Mutating a nanobody against a LysR family transcriptional regulator

The surface this nanobody covers is a helical patch on a LysR family transcriptional regulator from Pseudomonadota, where glutamines and charged side chains lie among leucines, a proline and a tyrosine. All structures and outcomes here came from computer prediction, and none was measured in an assay.

Target sequence, possibly one domain of the protein: MPASRIPSLNWLRVFEAAAQTESFARAAERLNMSAAAVSQQIKALESHLGRELFTREAKRVVLTEVGRSFLPAVQQSLYSVETTAAALFGTR

Starting nanobody: QVQLQESGGGLVQAGGSLRLSCAASRSVINFLLENWYRQPPGMQRELVATINIAGNTNYADSVKGRFTISRDRARNTVYLQMNSLKPEDTGVYYCNAIRYDFVTSEEYDYWGQGTQVTVSS

A model of the two together, with the target as the first chain:
């Protein structure tokens, strides 16, 4: 995938938190964001990728099959960046 | 919050096979690392097999070629297929998972309660 197609890292952080909590409200709380901002960033990510990552049924936020397949790559990438930055720059 | 439950242990004859399962309580969690350990009688716990988030696997020399770790993300379950079992494989088998919290940048270490595997000669 070309580098120009890489989504915003902030969108990917929001995606990971929403996937873990299965709730935009809970993800927002953990990220110190509004639930509206979380929803908007997820929609932006989905628009960028051209596919839905969550099913937004009634009371639940559930990963689509595509979302489940994408999540490990996101988590691996975020972990690599975070730990490398910590190692090089002394971040806590 | 996250609980790991092992199953599939038991008594088996040398040369036999068992499949251990480790089910995680949360359905959408991907662990950084998932491991099987074993504790032989009177000995320290030792790493047997590992699978990372990308799917790369690693094995202790004593089990390589006989044991296979695999993962079913849909079922939130990790398996240990144990073939050609030997009496020295006897012990309590524990699953272990490392979760990384991407909001706080903290690692969490989770253990199951263990399942007994006994290989008779």
């Amino acid at each position: 995938m070309p580098a120009s197609r890489i989504p915003s890292l902030n969108w990917l952080r929001v995606f990971e938190a929403a996937a873990q909590t299965e709730s935009f409200a809970r993800a927002a709380e953990r990220l110190n964001m509004s639930a509206a901002a979380v929803s908007q960033q997820i929609k932006a990510l989905e628009s960028h990728l051209g596919r839905e990552l969550f099913t937004r049924e009634a009371k639940r936020v559930v990963l689509t099959e595509v979302g489940r397949s994408f999540l490990p790559a996101v988590q691996q990438s975020l972990y690599s960046v975070e730990t490398t930055a910590a190692a090089l720059f002394g971040t806590r | 919050q996250v609980q790991l439950q092992e199953s599939g242990g038991g008594l088996v004859q040398a040369g036999g096979s068992l499949r251990l399962s480790c089910a995680a309580s949360r359905s959408v969690i991907n662990f950084l690392l998932e491991n099987w350990y074993r504790q032989p009688p009177g000995m320290q716990r030792e790493l047997v097999a590992t699978i990372n988030i990308a799917g790369n696997t690693n094995y202790a020399d004593s089990v390589k070629g006989r044991f296979t770790i695999s993962r079913d993300r849909a079922r939130n379950t990790v398996y240990l297929q144990m073939n050609s079992l030997k009496p020295e494989d006897t012990g309590v088998y524990y699953c272990n998972a490392i979760r990384y919290d991407f909001v706080t940048s903290e690692e969490y270490d989770y253990w199951g309660q263990g399942t007994q595997v006994t290989v008779s000669s």

Numbering runs sequentially along each chain and follows no antibody scheme. Each mutant was made from, and compared with, the current lead, initially the starting nanobody.

Val28→Thr, in CDR1, was predicted to diminish binding. Valine had only grazed the target's Gln20, and the similarly sized but polar threonine found no steady partner. Nearby, the binder's Asn30 lost its hold on target Gln75 and its Ile53 left target Pro72, so the cost may have come from a shifted loop. Val28 stayed.

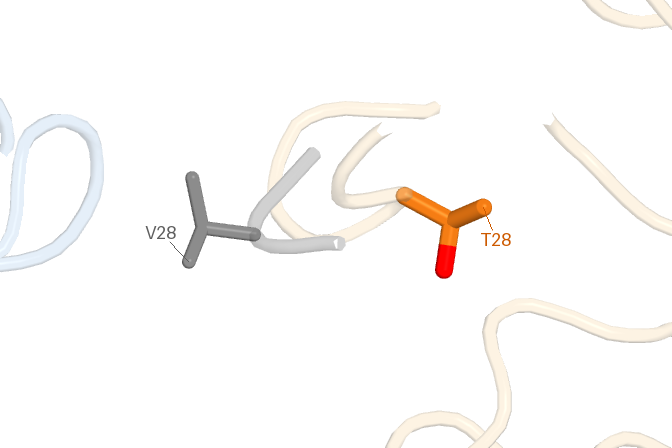
Val28→Thr, with the old side chain in gray and the new in orange; target residues, blue in these close-ups, are too distant to appear here. Only one of the repeated predictions is pictured each time, with dashes for its possible hydrogen bonds; the text follows the consensus of the predictions, so the two can differ.

Glu107→Val, in CDR3, was predicted to diminish binding sharply. The glutamate had hydrogen-bonded to the target's Tyr79, which a valine side chain cannot do. The mutant could not be placed reliably on the target, so its contacts are unknown, but that bond may be an important anchor.

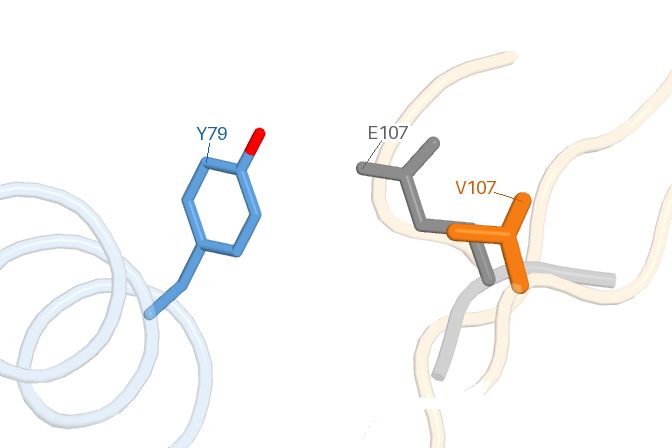
Glu107→Val, shown with target Tyr79.

Tyr100→His, also in CDR3, was predicted to boost binding and became the current lead. Tyrosine had rested against the target's Tyr79 and Glu82 and hydrogen-bonded to the latter. Histidine kept the Tyr79 contact and the bond while no longer pressing against Glu82. Its smaller ring probably served both partners with less bulk.

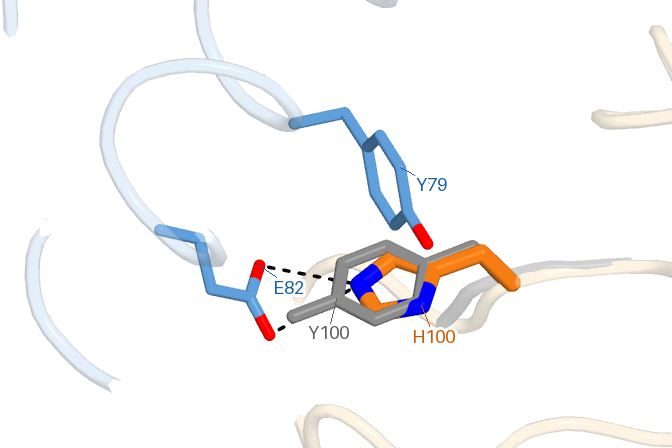
Tyr100→His beside target Tyr79 and Glu82.

With Ser105→Tyr in CDR3, predicted binding was essentially unchanged. Serine's hydrogen bond to the target's Glu82 gave way to a ring lying against that residue, and the binder's Ala54 lost contact with target Gln76. Gains and losses seemed to cancel, and serine was retained.

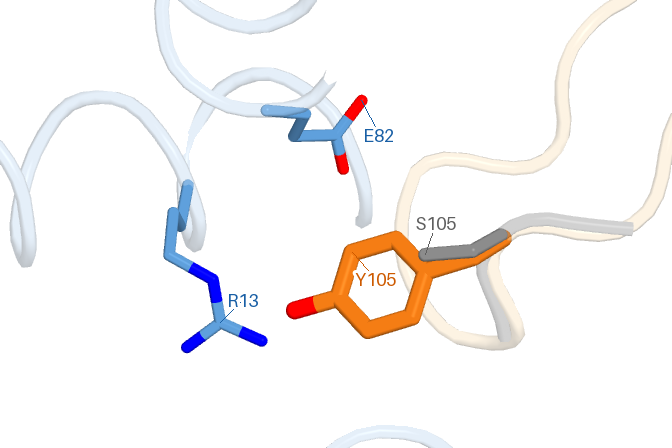
Ser105→Tyr with target Arg13 and Glu82.

A boost in binding was predicted for Ile53→Val in CDR2. In the current lead, isoleucine touched the target's Gln75 and Gln76. Valine, one carbon smaller, met Pro72 as well, and the neighboring binder residue Asn52 gained a hydrogen bond to Gln76. The shorter side chain may have let the loop settle closer. This mutant took over as the current lead.

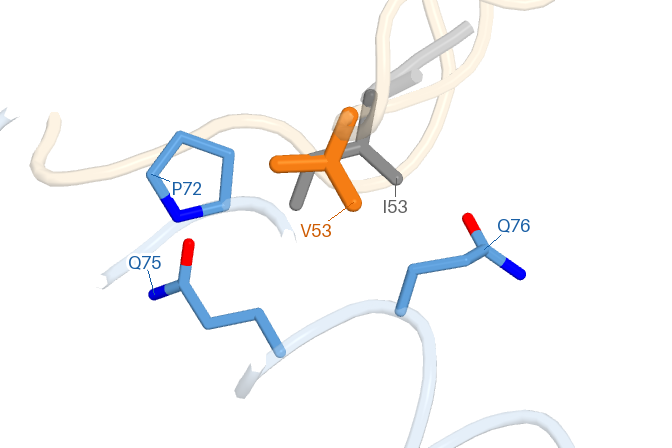
Ile53→Val next to target Pro72, Gln75 and Gln76.

Val103→Asp, in CDR3, was predicted to diminish binding greatly. Valine had leaned on the target's Arg30. Aspartate kept that contact and added salt bridges to Arg13 and Arg30, so the contacts alone do not explain the result. Possibly it cost too much to strip water from a carboxylate so near the binder's Asp101, already paired with Arg30. The mutation was dropped.

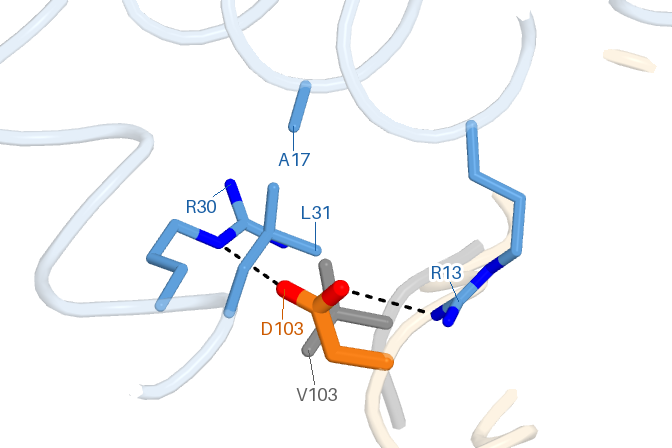
Val103→Asp among target Arg13, Ala17, Arg30 and Leu31.

Ser105→Tyr, tried again with Val53 now present, left predicted binding about where it was. The ring lay against the target's Arg92 as well as Glu82, but again gave up serine's hydrogen bond. The position appeared to have room for bulk without rewarding it, and Ser105 remained.

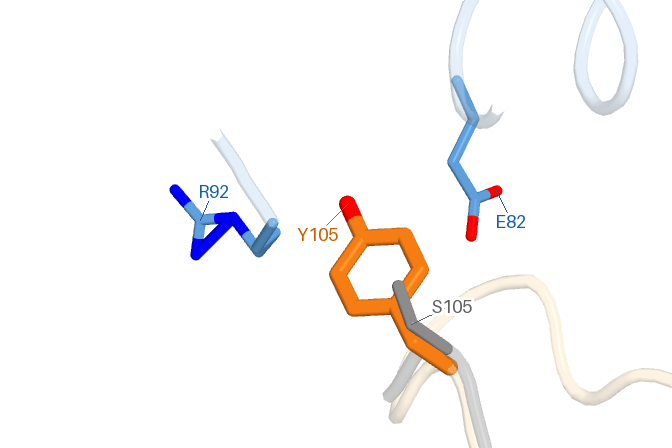
Ser105→Tyr with target Glu82 and Arg92.

For Val53→Met, the prediction was greatly diminished binding. Methionine still reached the target's Gln75 and Gln76 but lost valine's contact with Pro72. Hydrogen bonds from binder Asn52 to target Gln76 and from the binder's Ile29 backbone to target Gln20 also disappeared. New contacts elsewhere, including binder Arg26 with the Gln20 backbone, did not compensate. A long side chain seemed to unseat the loops, so valine stayed.

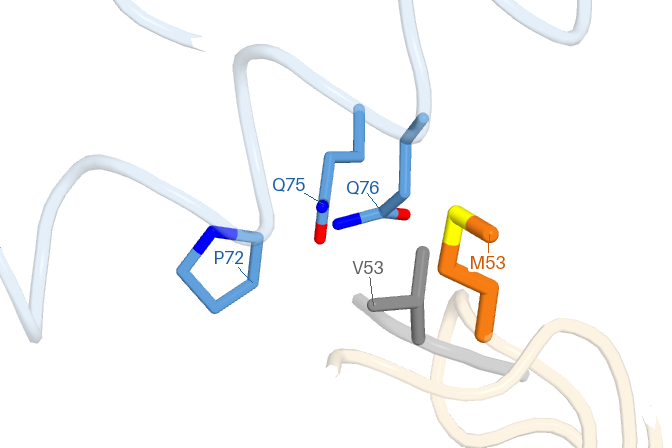
Val53→Met near target Pro72, Gln75 and Gln76.

Asn30→Gly, in CDR1, was predicted to diminish binding severely. Asparagine had hydrogen-bonded to the target's Gln75, whereas glycine only skimmed Gln20 and Gln75. The binder's Asn52 also lost its bond to Gln76. Removing the side chain took away a polar link and may have loosened the loop, and the change was discarded.

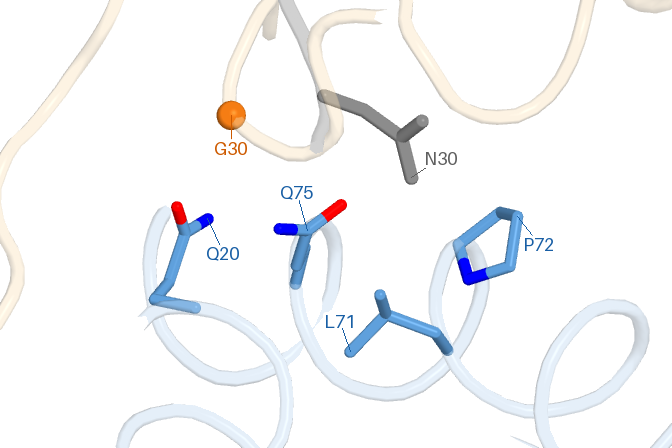
Asn30→Gly with target Gln20, Leu71, Pro72 and Gln75.

Leu32→Met, also in CDR1, was predicted to boost binding. Leucine had touched only the target's Tyr79, while the longer, unbranched methionine spanned Tyr79 and Gln75, a helical turn apart. In CDR3, His100 gained close contact with target Glu82, and Glu107 with Tyr79. Better filling of this space probably tightened the surrounding interface, and Met32 joined the current lead.

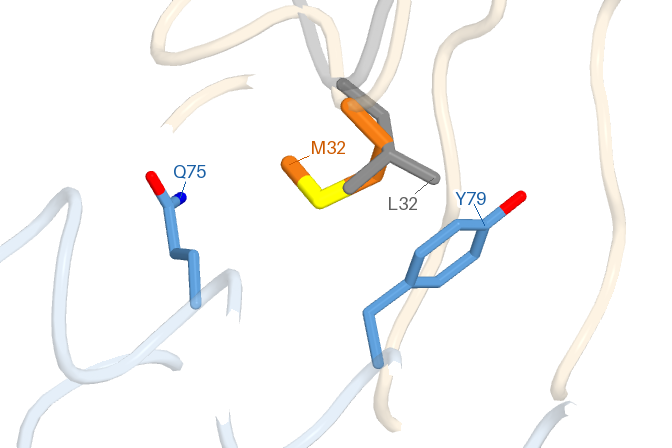
Leu32→Met alongside target Gln75 and Tyr79.

Predicted binding was much diminished by His100→Ile. Isoleucine still lay against the target's Tyr79 but lost both the close contact and the hydrogen bond with Glu82, and the binder's Glu107 no longer nestled against Tyr79. Tyrosine and histidine had each offered a ring and a hydrogen-bond donor, which suggests that hydrophobic bulk alone was not enough. Histidine was kept.

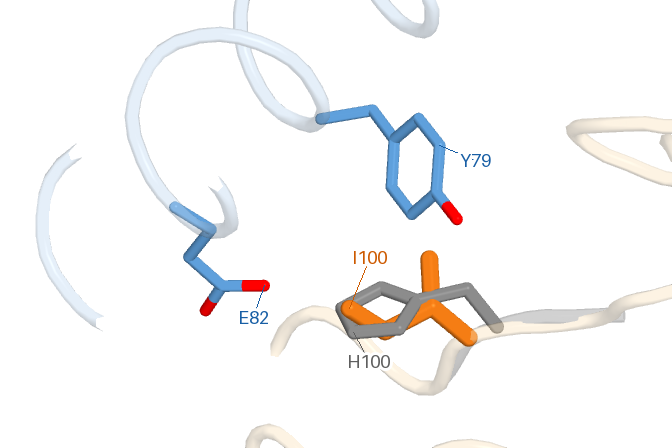
His100→Ile beside target Tyr79 and Glu82.

Ile98→Val, in CDR3, made no appreciable difference to predicted binding. Both side chains merely brushed the target's Tyr79, so removing a carbon presumably had little to disturb. The current lead kept isoleucine.

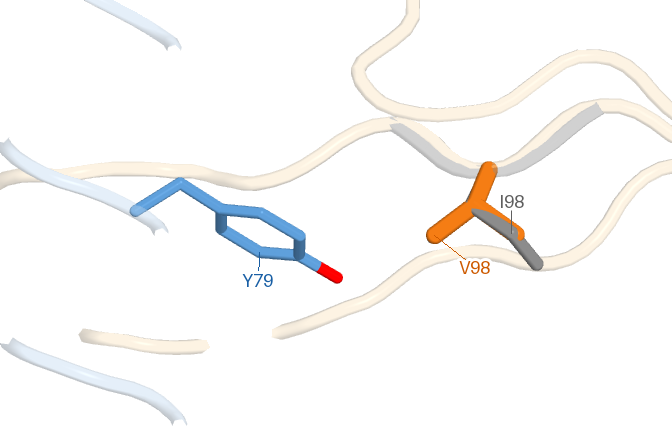
Ile98→Val, shown with target Tyr79.

Asn30→Ser was predicted to diminish binding. Serine preserved the hydrogen bond to the target's Gln75, but the adjacent binder residue Ile29 traded its backbone hydrogen bond to Gln20 for simple contact. Taken with the glycine mutant, this suggests that bonding to Gln75 mattered, and that asparagine's longer reach also helped position the loop. Asn30 stayed.

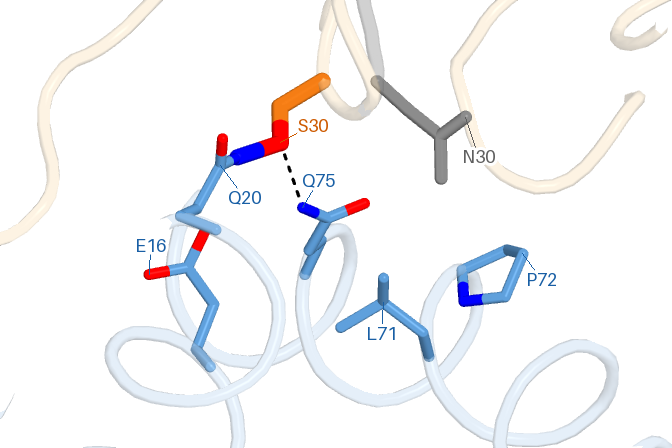
Asn30→Ser with target Glu16, Gln20, Leu71, Pro72 and Gln75.

Phe102→His, in CDR3, was predicted to diminish binding markedly. Phenylalanine had sat among the target's Glu16, Gln75, Leu78 and Tyr79. Histidine lost Gln75, held the others and added a hydrogen bond to Glu82. The smaller, polar ring was probably a poor match for a site lined partly by leucine and tyrosine, and it was not adopted.

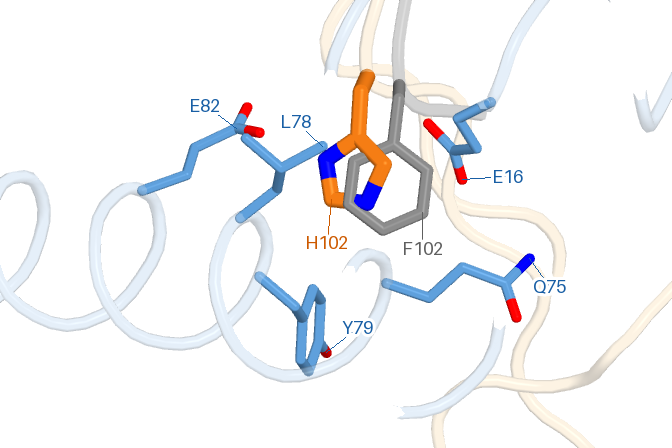
Phe102→His among target Glu16, Gln75, Leu78, Tyr79 and Glu82.

Diminished binding was predicted for Val53→Thr. Threonine has nearly valine's shape, with a hydroxyl replacing a methyl, yet it kept only the target's Gln76 and let go of Pro72 and Gln75. The binder's Ile29, Asn30 and Asn52 lost their hydrogen bonds to the target too. Alongside isoleucine and methionine, this pointed to a site that preferred something both small and nonpolar, and Val53 remained.

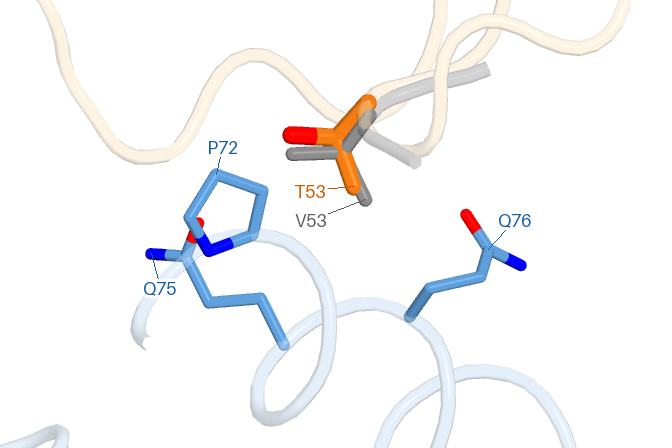
Val53→Thr next to target Pro72, Gln75 and Gln76.

Phe102→Val was predicted to diminish binding steeply. Valine touched the target's Glu16 and Leu78 but fell short of Gln75 and Tyr79, and the binder's Ile29 backbone lost its bond to Gln20. With histidine aromatic but polar, and valine nonpolar but small, the site appeared to need size and hydrophobicity together. Phenylalanine was retained.

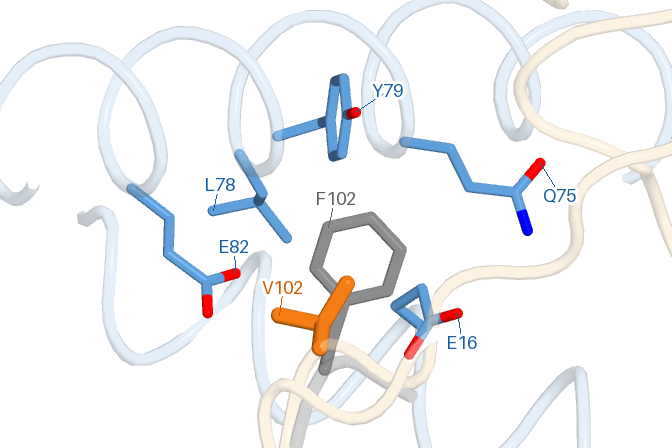
Phe102→Val among target Glu16, Gln75, Leu78, Tyr79 and Glu82.

The best design overall carried Tyr100→His, Ile53→Val and Leu32→Met. It was predicted to bind far better than the starting nanobody, and its interface was modelled with confidence.

Final nanobody: QVQLQESGGGLVQAGGSLRLSCAASRSVINFMLENWYRQPPGMQRELVATINVAGNTNYADSVKGRFTISRDRARNTVYLQMNSLKPEDTGVYYCNAIRHDFVTSEEYDYWGQGTQVTVSS

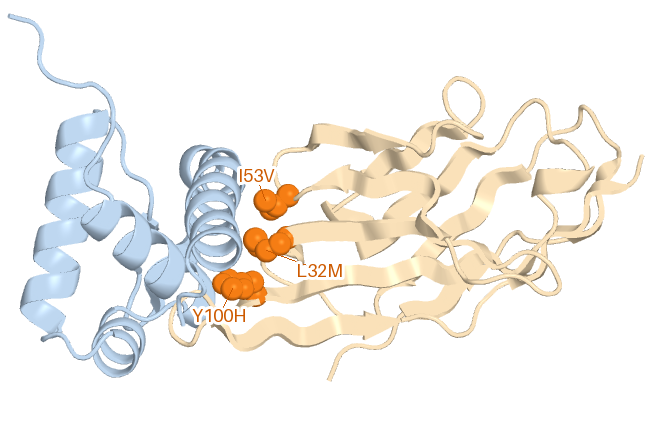
The whole final complex, with the target in pale blue, the binder in pale orange and the side chains that differ from the start as orange spheres.

The predictions favored a binder that closely covered the target helix running from Pro72 to Glu82, especially Gln75 and Tyr79. On the binder, that meant a large nonpolar ring at 102, a flexible hydrophobic side chain at 32 and a small nonpolar one at 53. The favored polar partners were Asn30 for target Gln75, a compact hydrogen-bonding ring at 100 for Glu82, and Glu107 for Tyr79. Hydrogen bonds from the binder's Ile29 backbone to Gln20 and from Asn52 to Gln76 often vanished in mutants predicted to bind less well, so they look worth preserving. Binder positions 98 and 105 tolerated the substitutions tried.

The predictions argued against shrinking Asn30 or Phe102, placing a long side chain at 53, swapping His100 or Glu107 for an aliphatic residue, and adding polarity at 28, 53 or 102. They also favored leaving target Arg30 to the binder's Asp101 and a nonpolar Val103, since an extra acid there was predicted to diminish binding despite its new salt bridges.